# Side-chain choices in a minibinder against a DUF3848 protein

The target is a DUF3848 domain-containing protein from Eubacteriales.

Target sequence: MGEDEIVRLFNAKIKLERKQYRKRVLQLEPEKIYQRAYQINCRENIAETLLEKSSEMKTDVLRCLLVLPNVIQFFYARWMGKGDSFQLELENSMDTGIKEIGLLLEQEETEAA

Starting binder: FTPRDAEIVKAFVRKTLQAAKDGDADRVLELTEEFGNLVESETLQEVMDEEIDLPEAFRQVFS

In silico complex, binder last:
Amino acid sequence: MGEDEIVRLFNAKIKLERKQYRKRVLQLEPEKIYQRAYQINCRENIAETLLEKSSEMKTDVLRCLLVLPNVIQFFYARWMGKGDSFQLELENSMDTGIKEIGLLLEQEETEAA
Amino acid sequence: FTPRDAEIVKAFVRKTLQAAKDGDADRVLELTEEFGNLVESETLQEVMDEEIDLPEAFRQVFS
Repeated sequence: MGEDEIVRLFNAKIKLERKQYRKRVLQLEPEKIYQRAYQINCRENIAETLLEKSSEMKTDVLRCLLVLPNVIQFFYARWMGKGDSFQLELENSMDTGIKEIGLLLEQEETEAA
Repeated sequence: FTPRDAEIVKAFVRKTLQAAKDGDADRVLELTEEFGNLVESETLQEVMDEEIDLPEAFRQVFS
């Protein structure tokens, strides 16, 4: 199988995995779908990244990924195993905002006095 | 992760690798879909939450 054929097959596999996950999620109760929002978003980003990178990936890497049962799941599990760097970044942003509110309240109290 | 789950993953890897060697793109996609249908069980969903050792899975198919 040529290099271009392997890339096309890899992309088709990713699109299939994405479609199957979406189908399974949409069969859930609405509240269960809501609870999975972070996972859904992560998997979509992983799928998009794989589709963007596939033509740049080494053919041997693509061949290894092709034999995985679910490539998107593999990268999602790996992402979750490293800890949630998104949560840390969100907390830092919130901390900055909380600090700004505190400064505004101090300014308001000084001016009222 | 159970011995049964490991055997399911190894069987998939073996079949998919053979299909890729045969140039049978339709078979690779068919196998992917079949595995996705099996993942609906809670047990298999927990298996997919673990990292897979690609070199080990690949080696076992052809050991």

All structures and binding effects here, however plausible, are computed predictions rather than measurements.

## Helix 2 and its neighbors

Grafting E51K onto the starting binder, our first parent, leaves its predicted grip about the same. Neither Glu51 nor Lys51, in helix 3, keeps a steady contact with the target, which probably explains why reversing the charge matters so little. The parent stays.

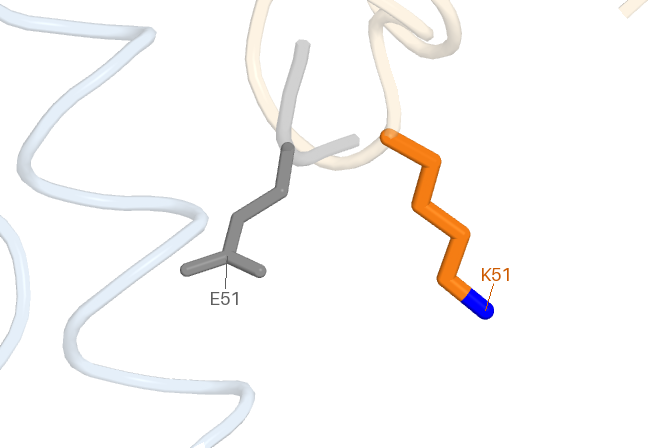
E51K, with no target residue near enough to draw; close-ups show the old side chain in gray, the new one in orange and target residues in blue. Each close-up shows one of several predicted models, with close polar atoms joined by dashes; the text follows the consensus of the predictions, so the two can differ.

With L29W, the binder is predicted to bind less avidly. Leu29, in helix 2, nestles among the target's Leu9, Ala12, Lys13 and Leu16. The variant cannot be placed reliably, but an indole is plausibly too bulky for a site that leucine already fills. Leucine stays.

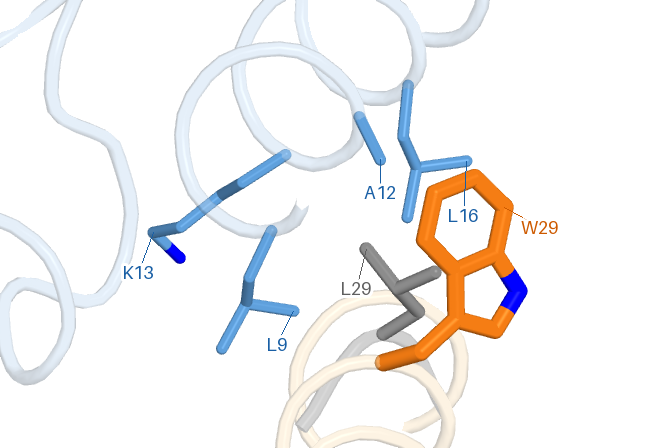
L29W beside target Leu9, Ala12, Lys13 and Leu16.

With T32W installed, the design is expected to prove a far inferior binder. One turn along helix 2, the parent's Thr32 hydrogen-bonds to target Lys13 and rests against target Leu16. Tryptophan removes the hydroxyl and adds a large ring, either of which could explain why no convincing complex emerges.

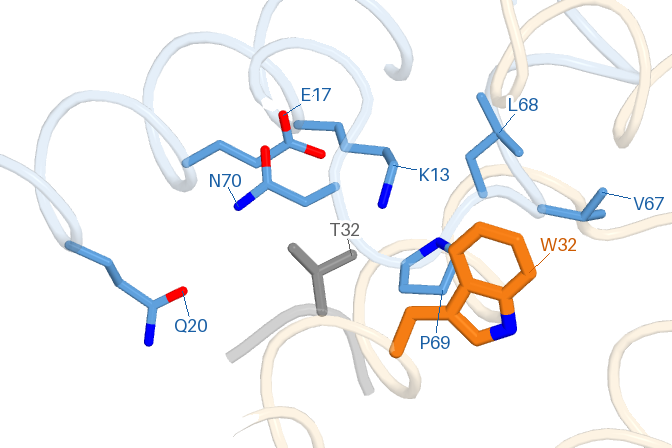
T32W overlaid on the parent's pose, near target Lys13, Glu17, Gln20 and Pro69.

Grafting M48Y onto the parent leaves its modelled grip essentially unchanged. Both side chains reach from helix 3 to target Pro69 and Gln73. The backbone hydrogen bond to that glutamine disappears, while binder Glu40 gains a salt bridge with target Arg24. These changes may offset each other, and Met48 is retained.

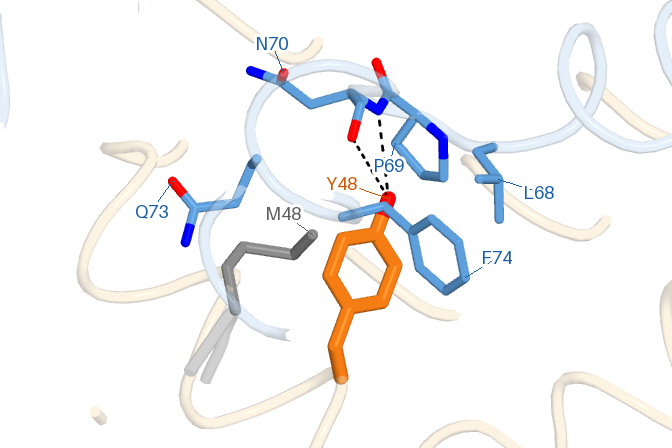
M48Y with target Pro69, Gln73 and Phe74, the parent overlaid on the new pose.

With A25V, the binder is predicted to hold the target less avidly, so the replacement is dropped. Ala25, in helix 2, sits against target Leu9, whereas the variant has no dependable pose. Valine branches close to the backbone and favors helices less than alanine does, which could be the difficulty.

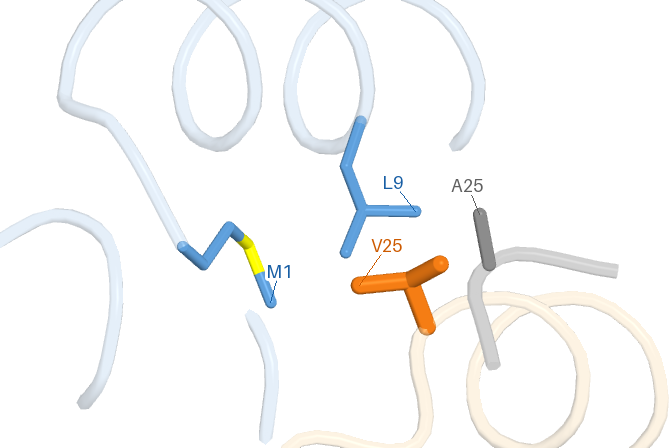
A25V beside target Met1 and Leu9.

With F12Y and T32G installed, the variant is predicted to be a far inferior binder. The parent's Phe12, in helix 1, covers target Val67, Leu68 and Pro69, and tyrosine would bring a hydroxyl to that nonpolar patch. Glycine removes the side chain that meets target Lys13 and Leu16 and may weaken helix 2. The pose is uncertain, and neither replacement can be blamed alone.

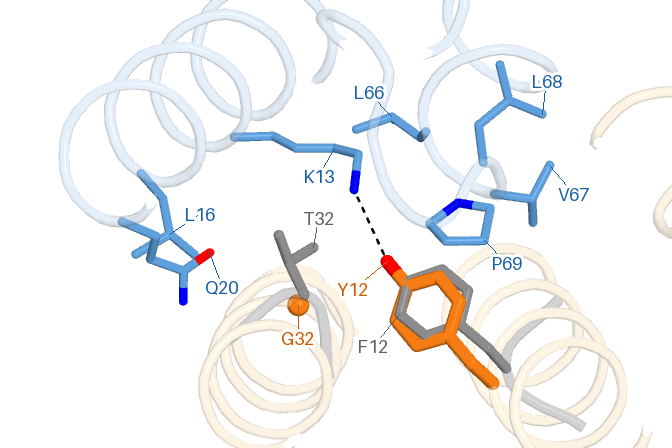
F12Y and T32G with target Lys13, Leu16, Val67, Leu68 and Pro69.

Grafting T16W onto the parent loosens its computed grip. Thr16, in helix 1, leans on target Val67. The variant yields no trustworthy placement, so crowding is only an inference, but a bigger hydrophobe seems to be no help here. The parent is still the starting sequence.

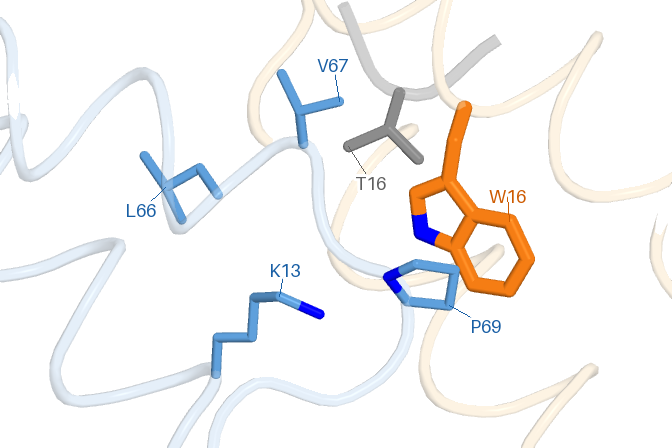
T16W near target Lys13, Leu66, Val67 and Pro69.

## Helix 4 opposite target Leu68 and Phe74

With E40L and L54S, the binder is expected to bind less avidly. In the parent, loop residue Glu40 only grazes target Arg24, while Leu54 in helix 4 lies against target Leu68 and Phe74. The variant has no reliable pose. Losing hydrophobic contact to a small, polar serine is a reasonable suspect, though the lost charge could also matter.

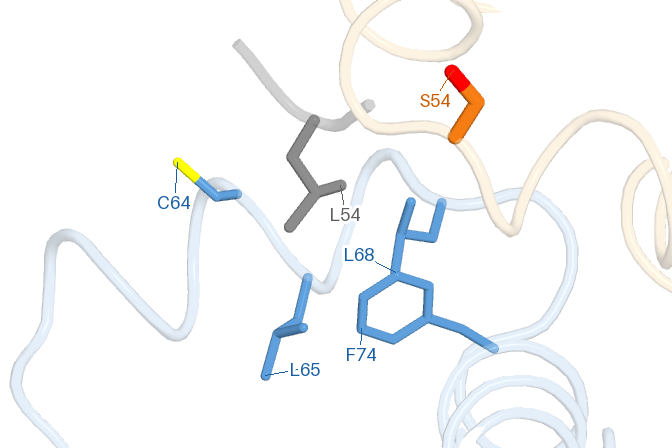
L54S overlaid on the parent's pose, near target Cys64, Leu65, Leu68 and Phe74.

With L54I installed, the design is expected to be a roughly equivalent binder. Isoleucine reaches target Leu68 and Phe74 just as leucine does, suggesting that this patch tolerates different branching in a similarly sized hydrophobe. The parent stands.

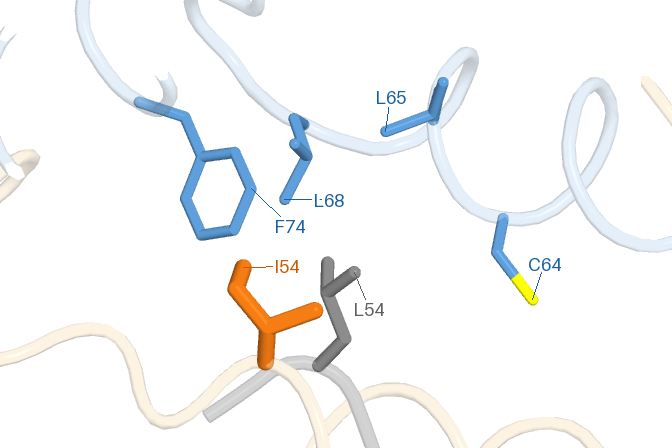
L54I facing target Cys64, Leu65, Leu68 and Phe74.

Putting L54F into the parent leaves its predicted grip much as it was. The ring keeps contact with target Phe74 but gives up target Leu68, and binder Met48 no longer rests on target Gln73. An aromatic apparently fits without offering an advantage, so Leu54 stays.

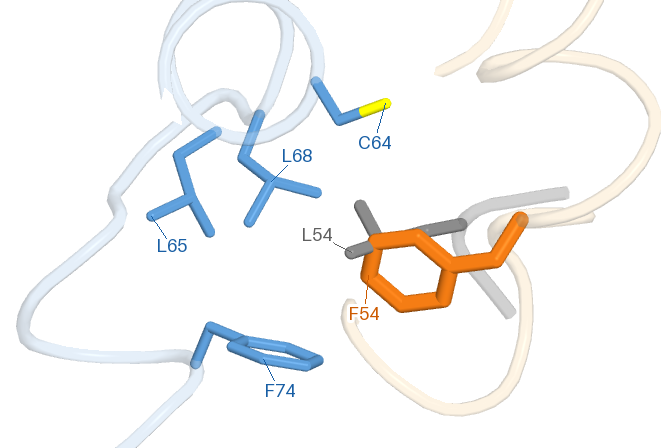
L54F alongside target Cys64, Leu65, Leu68 and Phe74.

## Helix 2 and the C-terminal end

With A25L and T32S, the binder is expected to bind much as before. Leu25 reaches target Met1 as well as Leu9, while Ser32 keeps the hydrogen bond to target Lys13 but loses target Leu16. The pose shifts: binder Gly36, Ser41 and Leu44 pick up target Arg24, Gln73 and Pro69, respectively, while binder Phe35 and Met48 lose their respective packing against Pro69 and Gln73. The pair is not kept, but its tolerance of leucine suggests that size alone does not explain the A25V result.

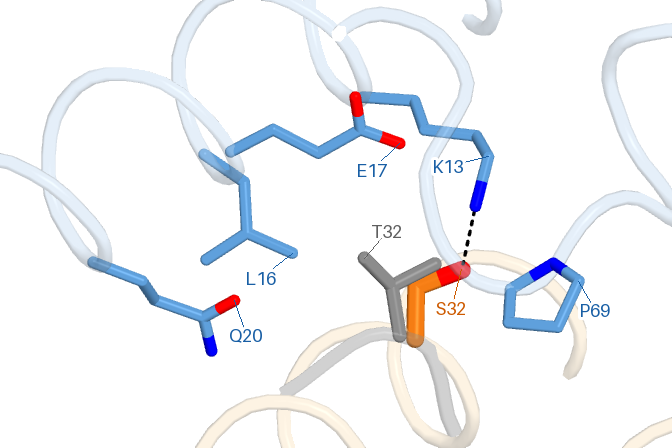
T32S with target Lys13, Leu16, Glu17 and Gln20.

With F62L installed, the design is predicted to prove a far superior binder, and it becomes the parent. Phe62, in helix 4, has no lasting target contact, whereas Leu62 settles against target Asp60 and Cys64. The binder also shifts, so that its Gly36 backbone hydrogen-bonds to target Arg24 and its Ser41 to target Arg43 and Gln73, although its Met48 loses packing against Gln73. The smaller side chain may let the whole binder seat better.

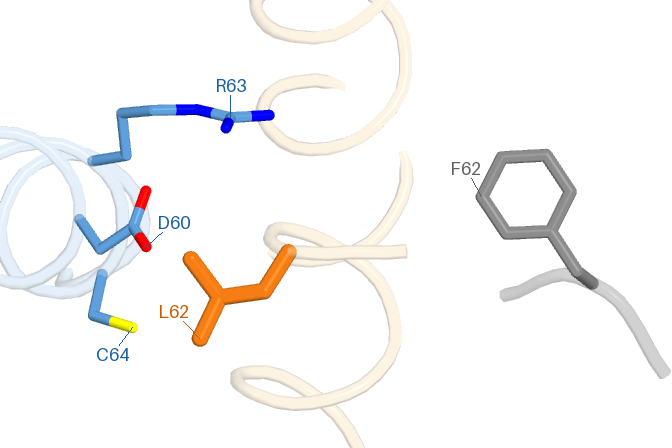
F62L with target Asp60, Arg63 and Cys64, the previous parent overlaid on the new pose.

## Helix 1 and the junction of helices 2 and 3

Grafting V13F and L38W onto this parent greatly loosens its predicted grip, and both are discarded. In helix 1, Val13 only brushes target Val67, while Phe13 presses against it and target Pro69. In helix 2, Trp38 loses the faint contact Leu38 has with target Arg24. The contacts do not explain so large a drop, though the bulky rings might strain the binder's own fold.

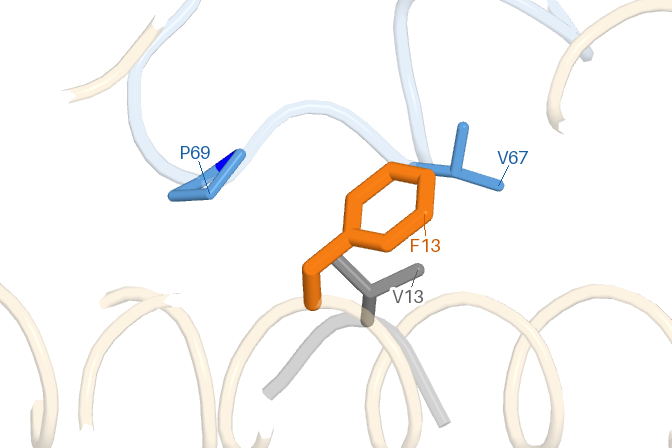
V13F beside target Val67 and Pro69.

With V39D and L44N, the binder is predicted to bind about as avidly as the parent. In the loop, Asp39 turns a glancing contact with target Arg24 into a salt bridge. In helix 3, Asn44 gives up leucine's contacts with target Pro69 and Asn70. Among other adjustments, binder Ser41 loses its hydrogen bonds to the target. Gains and losses plausibly cancel, and the parent stays.

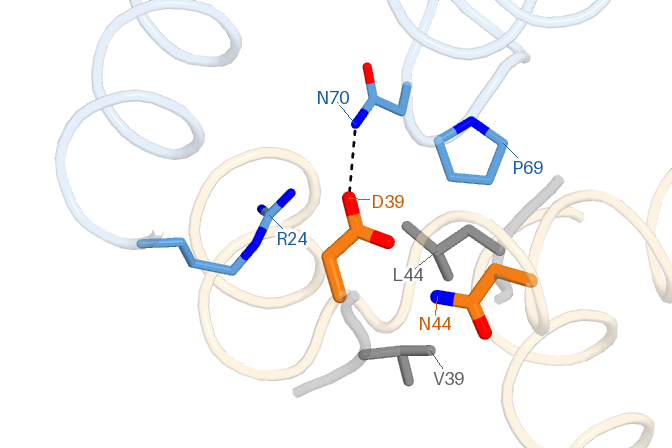
V39D and L44N with target Arg24, Pro69 and Asn70.

With L17I and S41P installed, the variant is expected to be a superior binder, and both carry forward. Ile17, in helix 1, sits against target Val67, which Leu17 by now only skims. Pro41 stays against target Gln73 but cannot make serine's hydrogen bonds to it or to target Arg43. Binder Leu62 also takes over from Val61 in touching target Arg63. Closer packing or a proline that steadies the start of helix 3 could be responsible, but the effects cannot be separated.

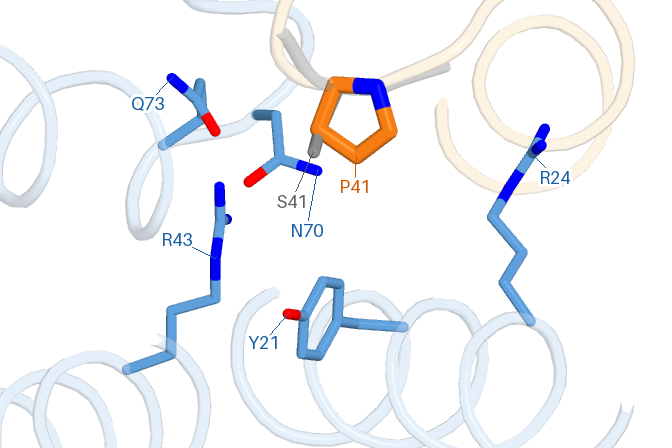
S41P near target Arg24, Arg43, Asn70 and Gln73.

Adding D24G and G36D to the new parent leaves its computed grip about level, so neither is kept. Loop position 24 stays at the fringe of target Met1. Asp36, in helix 2, swaps glycine's backbone hydrogen bond to target Arg24 for a salt bridge and touches target Gln20. Some packing appears elsewhere, but binder Glu33 loses target Leu16 and Gln20, so this looks like an even trade.

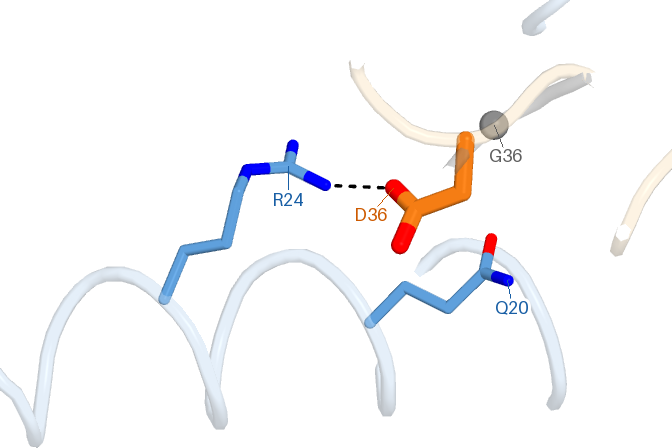
G36D beside target Gln20 and Arg24.

With L44I, the binder is expected to bind just about as before. Either isomer lies against target Pro69, which seems indifferent to the branching. Binder Asn37 loses a backbone hydrogen bond to target Arg24 at no evident cost, and Leu44 is retained.

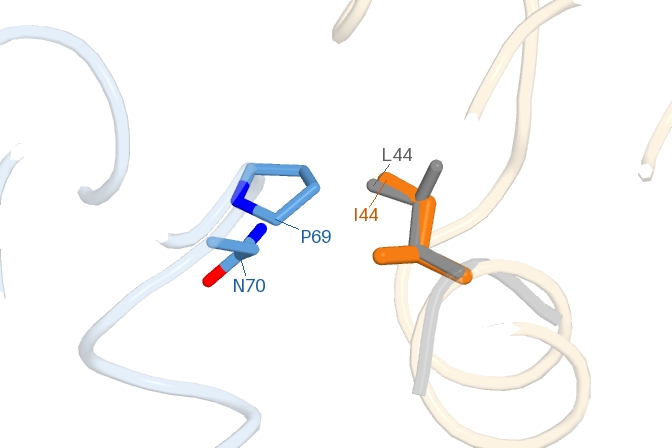
L44I next to target Pro69 and Asn70.

With F35V installed, the design is predicted to be a superior binder, and the replacement is kept. In this parent, Phe35 in helix 2 has no persistent target contact, whereas Val35 meets target Pro69. The compact hydrophobe probably fits the proline ring better, and the gain comes despite the loss of binder Asn37's backbone hydrogen bond to target Arg24.

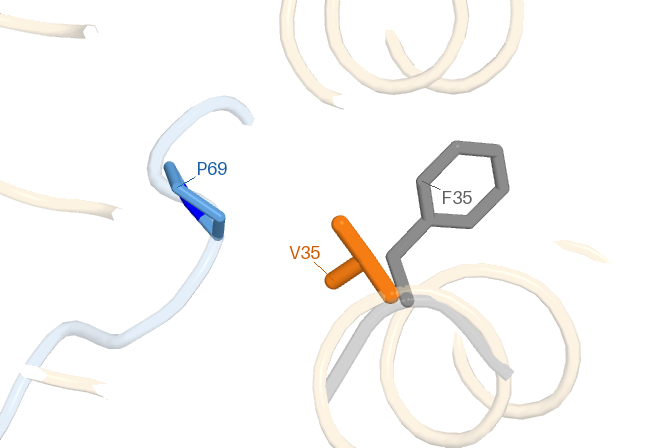
F35V beside target Pro69.

Grafting V13I and P55K onto the new parent leaves its modelled grip essentially unchanged. Ile13 firms up valine's marginal contact with target Val67, while position 55, in helix 4, makes no steady contact as proline or lysine. The added packing brings no clear net benefit, and neither replacement is kept.

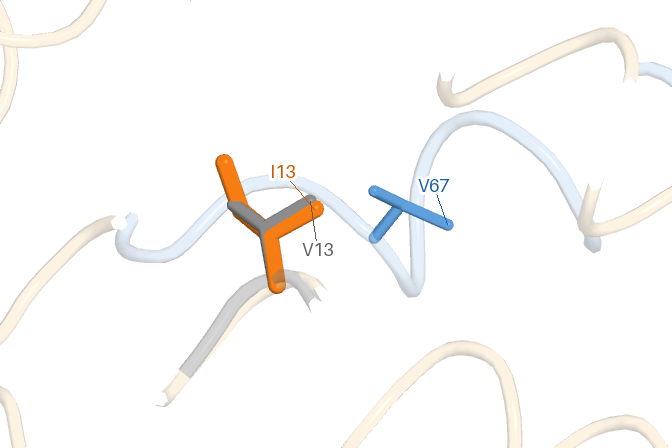
V13I beside target Val67.

## The interface as a whole

The best design combines L17I, F35V, S41P and F62L, and is predicted to bind far better than the start, with a confidently modelled interface.

Final binder: FTPRDAEIVKAFVRKTIQAAKDGDADRVLELTEEVGNLVEPETLQEVMDEEIDLPEAFRQVLS

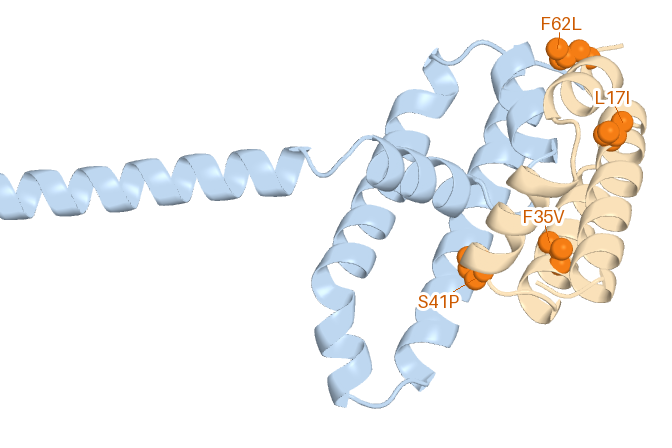
The final complex, with the target pale blue, the binder pale orange and side chains that differ from the start as orange spheres.

The predictions favor well-fitted hydrophobes along the target's Cys64, Val67, Leu68 and Pro69. The clearest cases are binder Leu62 and Val35, each preferred over phenylalanine. The binder's Phe12, Ile17, Leu44, Met48, Leu54, Phe58 and Val61 complete that surface, with position 54 accepting leucine, isoleucine or phenylalanine. Binder Pro41, against target Gln73, is favored in combination with Ile17.

Along the target helix bearing Leu9, Lys13 and Leu16, they favor keeping binder Ala25, Val28 and Leu29, plus a small hydroxyl side chain at position 32 to meet the lysine. Polar contacts finish the interface: binder Asn37 hydrogen-bonds to target Gln20, and binder Glu40 and Glu42 pair with target Arg24 and Arg43. Variants adding other salt bridges to that Arg24 only break even.

The predictions disfavor tryptophan at binder positions 16, 29 and 32, valine at 25, and the pairs F12Y with T32G, E40L with L54S, and V13F with L38W. Overall, they favor compact side chains that fit this surface over added bulk.